User: How can a nanobody grip a flavin reductase surface that mixes charged side chains, exposed backbone and small hydrophobic patches?

The target, from Microvirga, is: MTTTDDFKKAMRHLAGGVAIIATEHEGRRAGLAATAVCSVSADPPTLLVCINSGASAHEPIRASGCFSVNLLASGQDSIARCFSGETGLKGEERFTVGKWAPLVTGAPVLQGALVSFDCRVTEITRMGTHSVFFGAVAGIASRSTTRPLIYAHGTYGTFSPEGAGLWW

The starting nanobody, numbered sequentially, is: QVQLVQSGGGLVQAGGSLRLSCAASVRDKEINIMGWYRQAPGKQRELVADIYAGGYPYYADSGKGRFTISRDNAKNTVYLQMNRLKPEDTAVYYCHARLGGPRRITAWGQGTQVTVSS

Here is the predicted structure of the unmutated complex.
Amino acid sequence: MTTTDDFKKAMRHLAGGVAIIATEHEGRRAGLAATAVCSVSADPPTLLVCINSGASAHEPIRASGCFSVNLLASGQDSIARCFSGETGLKGEERFTVGKWAPLVTGAPVLQGALVSFDCRVTEITRMGTHSVFFGAVAGIASRSTTRPLIYAHGTYGTFSPEGAGLWW
Amino acid sequence: QVQLVQSGGGLVQAGGSLRLSCAASVRDKEINIMGWYRQAPGKQRELVADIYAGGYPYYADSGKGRFTISRDNAKNTVYLQMNRLKPEDTAVYYCHARLGGPRRITAWGQGTQVTVSS
Repeated sequence: MTTTDDFKKAMRHLAGGVAIIATEHEGRRAGLAATAVCSVSADPPTLLVCINSGASAHEPIRASGCFSVNLLASGQDSIARCFSGETGLKGEERFTVGKWAPLVTGAPVLQGALVSFDCRVTEITRMGTHSVFFGAVAGIASRSTTRPLIYAHGTYGTFSPEGAGLWW
Repeated sequence: QVQLVQSGGGLVQAGGSLRLSCAASVRDKEINIMGWYRQAPGKQRELVADIYAGGYPYYADSGKGRFTISRDNAKNTVYLQMNRLKPEDTAVYYCHARLGGPRRITAWGQGTQVTVSS
């Protein structure tokens, strides 16, 4: 019998790029840190994100119909900690960390992220504790010259290529 | 600069049906979301249903299984078919539309009364 605790322990081995999912609804911004981001299609450009139904950003994303996916670069773990709730900042207060501006949809886009995808919601599927938000990518902004921030084993790290030579 | 004109509504017996319609007066603009909220006396405005430009609906629990939202993108019009109406569905129904651009303009219709008698 697989328990919730067994599942959570096993999932800590799934290394993921760290993203901030952000939206704006009725003049208020909301966002959360997430690793559950997946490419769905290149034509048309589509991704998905999985968001806990109890997260404060869930309803604003549903209602606004837009969200950004801001993949963080190495060195941006302070932004991840803020949007995961570790700093105690909530709602609009979180957006004092980082610099944010809209791109295409009106969702706040993190300036200086590794890459940002600005998305329109196309479909939402409810699944257990989470909802899957499908997003049509309406705009992309990228920095393209640095390493991704990675989350695995309960901690933040960075990508280092295998066999990068003199890794001693 | 989006005007929404609602039609439909009125008085109906419990178990009956009504169809609400809402037309948007935009040209050359993409409307990302259209849908309905409702507000009963003494209650806060609550979601009934939204529909995204691709035709995918999102329903609040209160009308799920009884209400159907649909959208005609060519006419910028959204429809709410309400079946098996109950007295607790009595409220003012407001349509809304949200444009998909960076300014994210939201417009609301004037509201239409739906009254369900027992």

Expert: It must complement those groups well enough to repay the cost of displacing water. All structures and binding effects here are computed, not measured, and may be mistaken. Each step is compared with the baseline, the best design so far.

User: What does p.Tyr56Trp do in CDR2?

Expert: It scores below the baseline. Both rings rest against the target's Thr122 and Glu123, so the larger one finds no new partner, though the contacts don't explain the loss.

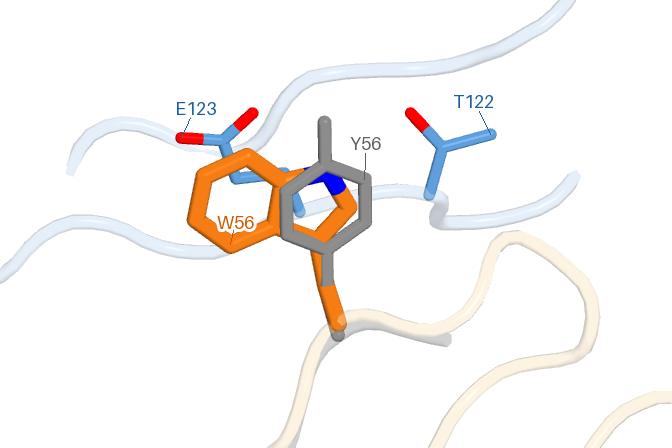
p.Tyr56Trp beside target Thr122 and Glu123, with the old side chain gray, the new orange and the target blue. Only one of the repeated predictions is pictured each time, with dashes for its possible hydrogen bonds; the text follows the consensus of the predictions, so the two can differ.

User: And p.Tyr52Arg, in the same loop?

Expert: This is predicted to be very harmful. Tyrosine hydrogen-bonds to the target's Arg62 backbone and lies against its Val121 and Ile124. The variant has no reliable placement; a positive charge probably suits neither those hydrophobic neighbors nor the arginine.

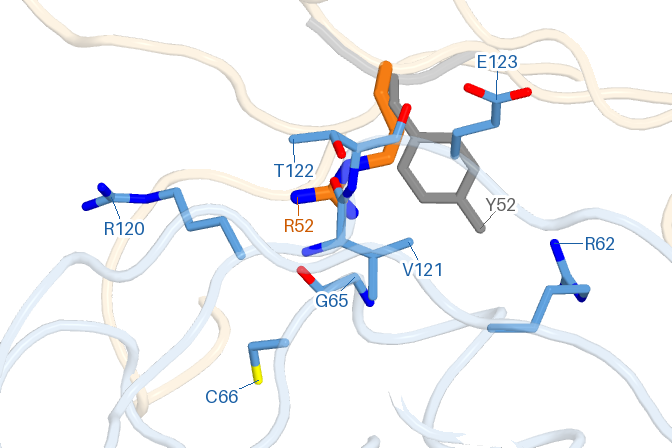
p.Tyr52Arg overlaid on the earlier pose, near target Arg62, Val121 and Thr122.

User: What about p.Gly54Asn, also in CDR2?

Expert: The variant is expected to be a stronger binder and becomes the baseline. Glycine makes no lasting contact, whereas asparagine nestles against the target's Thr122 and hydrogen-bonds to its backbone. That plausibly helps, although binder Asn32 also switches partners and binder Asp61 loses its salt bridge to target Arg126.

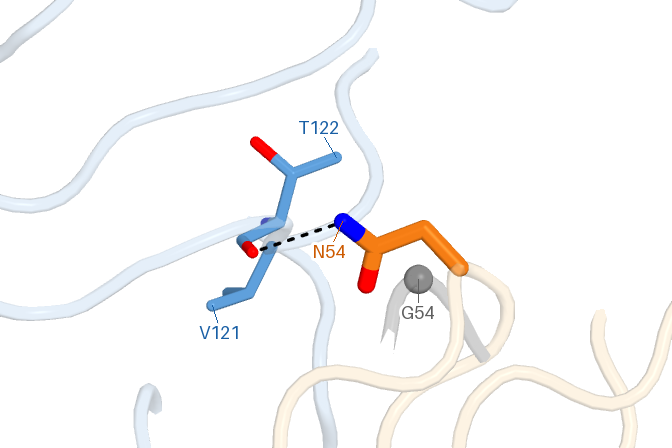
p.Gly54Asn with target Val121 and Thr122.

User: How does p.Tyr58Arg fare, further along CDR2?

Expert: It scores far below the baseline. Tyrosine leans on the target's Arg62 and Ile124, while the variant cannot be placed with confidence. Losing the ring and bringing like charges together are likely causes.

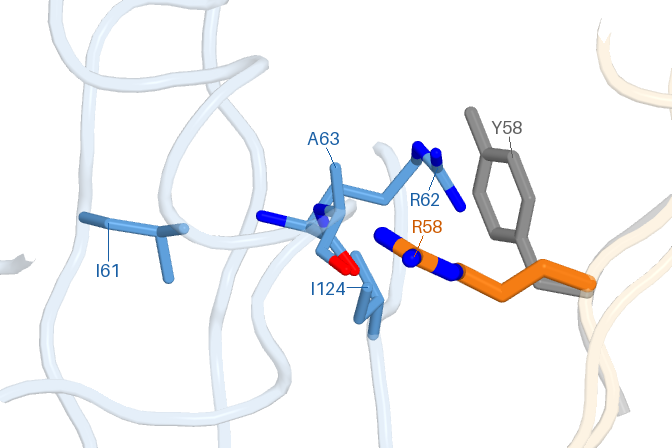
p.Tyr58Arg overlaid on the earlier pose, near target Arg62 and Ile124.

User: What happens with p.Gly100Ser in CDR3?

Expert: Expect a much weaker binder. Glycine only grazes the target's Val104 and Thr105. Serine hydrogen-bonds to target Glu123, but the nanobody shifts and its Asn32 loses its bonds to target Thr105 and Arg120. The hydroxyl may favor a poorer arrangement.

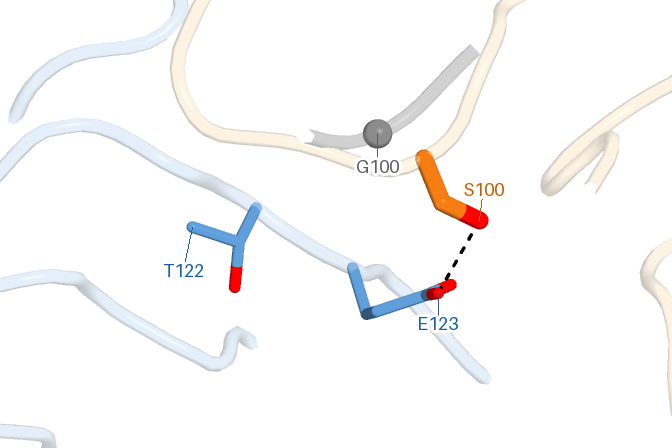
p.Gly100Ser near target Thr122 and Glu123, with the old binder overlaid on the new pose.

User: And p.Asp50Ser, at the start of CDR2?

Expert: The change is predicted to be very harmful. Aspartate's salt bridge with target Arg62 gives way to a hydrogen bond, the pose moves, and binder Tyr58 leaves target Ile124. The negative charge appears to anchor this region.

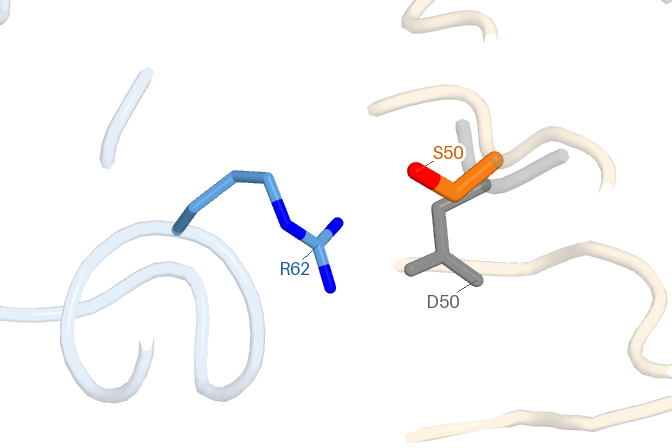
p.Asp50Ser with target Arg62.

User: What does p.Arg104Thr do in CDR3?

Expert: It scores above the baseline and is carried forward. Arginine touches the target's Gly106 and forms a salt bridge with its Glu24; threonine hydrogen-bonds to Glu24 instead. Binder Asn32 moves to the backbone of target Ser64 and Gly65. A compact polar residue may let the loops settle better, even without the charge pair.

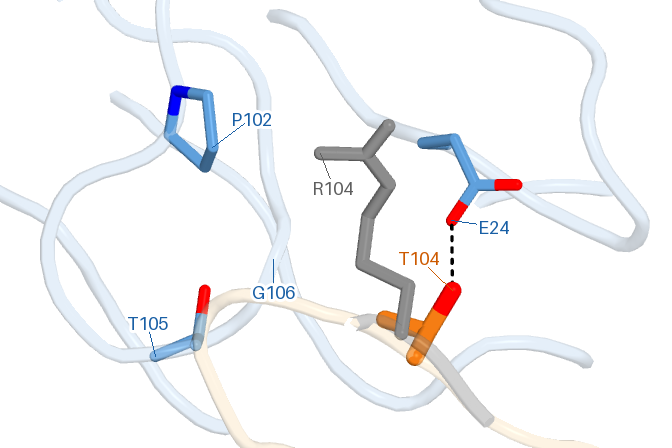
p.Arg104Thr with target Glu24, Pro102, Thr105 and Gly106.

User: And p.Thr104Trp, at that same position?

Expert: A far weaker binder is expected. Threonine's bond to target Glu24 has no clear replacement, since no trustworthy pose emerges. The broad, rigid ring probably cannot fit where a small threonine or flexible arginine can.

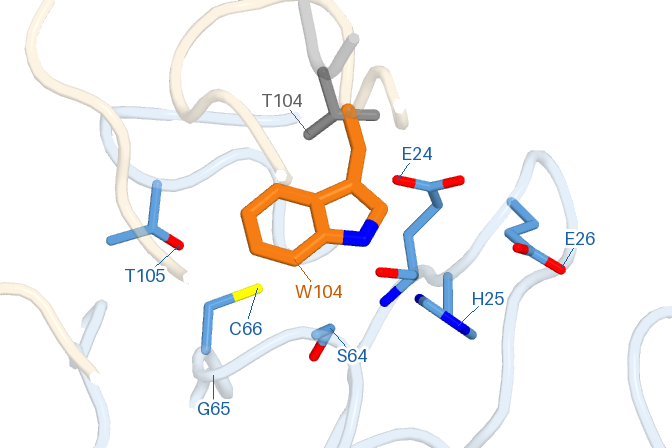
p.Thr104Trp overlaid on the earlier pose, near target Glu24, His25 and Thr105.

User: Back in CDR3, what about p.Gly100Phe?

Expert: This is predicted to be helpful, and joins the baseline. Glycine's backbone bond to target Arg120 gives way to a ring lying against the target's Thr105, Arg120 and Ala138. Binder Glu30 and Asn32 also engage Arg120. Given serine's result, the benefit seems to come from covering this patch with a large nonpolar group.

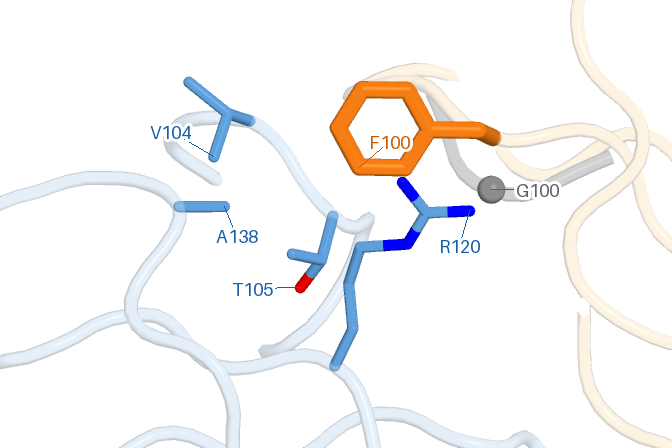
p.Gly100Phe with target Val104, Thr105, Arg120 and Ala138.

User: How does p.Glu30Gln do in CDR1?

Expert: It scores below the baseline. Glutamate forms a salt bridge with target Arg120, whereas glutamine has no persistent partner, and binder Asn32 also lets go of Arg120. Their similar shapes suggest that charge is what matters.

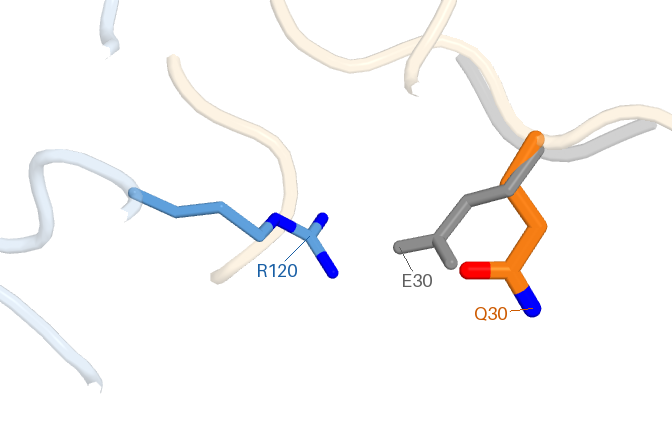
p.Glu30Gln with target Arg120.

User: And p.Arg103Gly in CDR3?

Expert: It is predicted to be harmless, with no clear gain, so the baseline stands. Neither residue holds a contact with the target, and the reshuffling of nearby contacts apparently evens out.

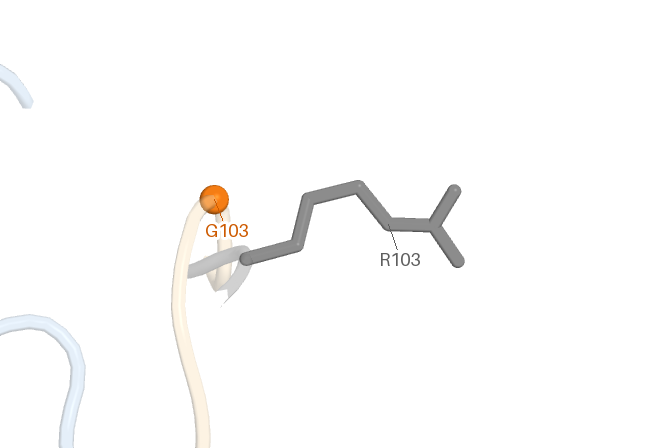
p.Arg103Gly, with no target residue close enough to draw.

User: What about p.Gly101Leu, in the same loop?

Expert: That scores far below the baseline. Glycine forms a backbone-to-backbone hydrogen bond with target Gly106. Leucine merely brushes target Arg120, the nanobody shifts, and its Glu30 and Asn32 lose that arginine. The close backbone approach may require glycine's small size or flexibility.

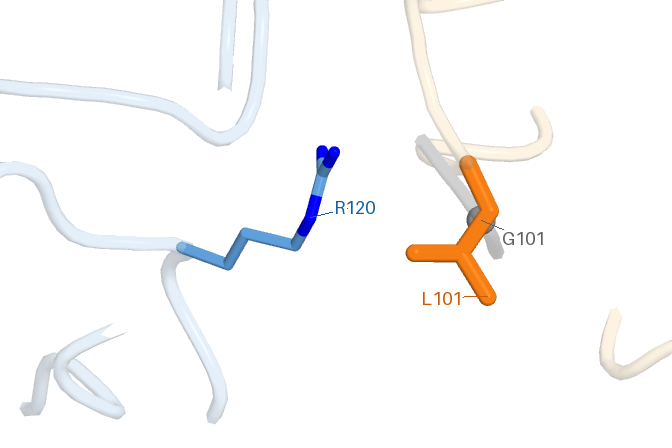
p.Gly101Leu near target Arg120, with the old binder overlaid on the new pose.

User: Returning to CDR2, what does p.Tyr52Leu do?

Expert: The variant is expected to be a weaker binder. Leucine keeps the target's Val121 and touches its Thr122, but gives up Gly65, Ile124 and the bond to Arg62's backbone. It fares less badly than arginine did, suggesting that hydrophobicity helps while tyrosine's reach and hydroxyl add more.

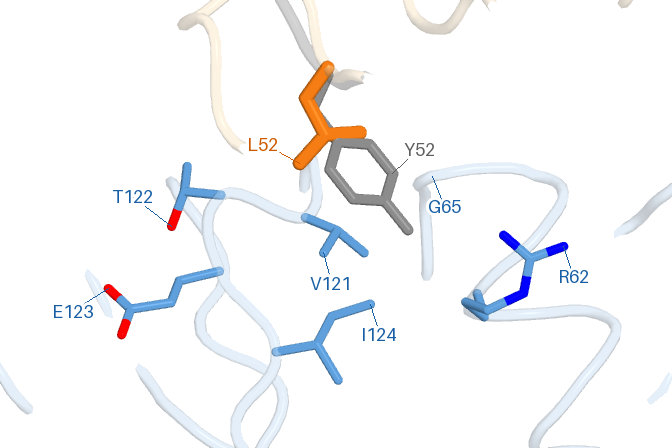
p.Tyr52Leu with target Arg62, Gly65, Val121, Thr122 and Ile124.

User: And p.Ile105Lys in CDR3?

Expert: It scores about level with the baseline and is not kept. Neither isoleucine nor lysine steadily touches the target, which probably explains why the added charge is tolerated.

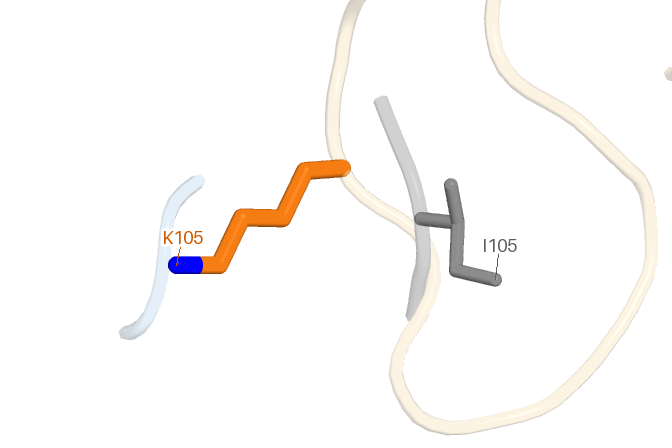
p.Ile105Lys, with no target residue close enough to draw.

User: What happens with p.Asn32Phe in CDR1?

Expert: It is predicted to be very harmful. Asparagine hydrogen-bonds to the target's Gly65 backbone and Arg120, whereas phenylalanine only presses against its Ser64 and Gly65. The pose shifts, separating binder Glu30 from target Arg120 and binder Tyr37 and Leu47 from target Arg62. A bulky ring seems unable to replace this polar bridge.

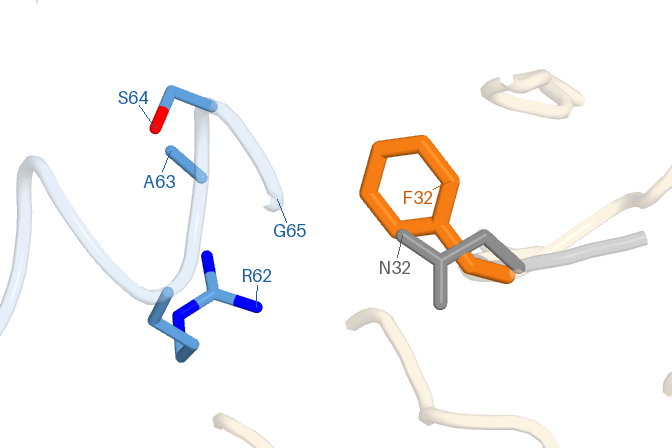
p.Asn32Phe near target Arg62, Ser64 and Gly65, with the old binder overlaid on the new pose.

User: Which design comes out best overall?

Expert: The one carrying p.Gly54Asn/p.Gly100Phe/p.Arg104Thr scores far above the starting nanobody, and its interface is modelled with confidence.

Its sequence is: QVQLVQSGGGLVQAGGSLRLSCAASVRDKEINIMGWYRQAPGKQRELVADIYANGYPYYADSGKGRFTISRDNAKNTVYLQMNRLKPEDTAVYYCHARLFGPRTITAWGQGTQVTVSS

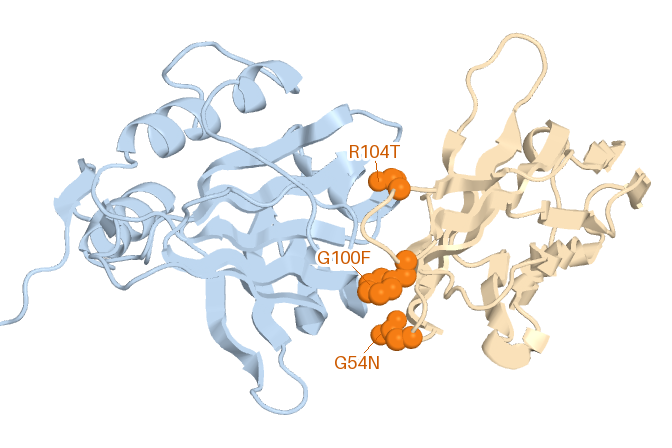
The final complex, with the target pale blue, the binder pale orange and the changed side chains as orange spheres.

User: So what does this target want from a binder?

Expert: The predictions favor acidic partners for the target's Arg62 and Arg120, supplied by binder Asp50 and Glu30. On the binder, they favor tyrosines at 52 and 58 around the target's Arg62 and Ile124, tyrosine over tryptophan at 56, and phenylalanine at 100 to cover the patch beside Arg120. Asparagines at binder positions 32 and 54 satisfy exposed target backbone, glycine at 101 allows a close approach, and a compact threonine at 104 meets target Glu24.

Binder positions 103 and 105 look tolerant. The predictions argue against neutralizing either acid, putting arginine at 52 or 58, placing serine at 100, or introducing bulky hydrophobic side chains at 32, 101 or 104.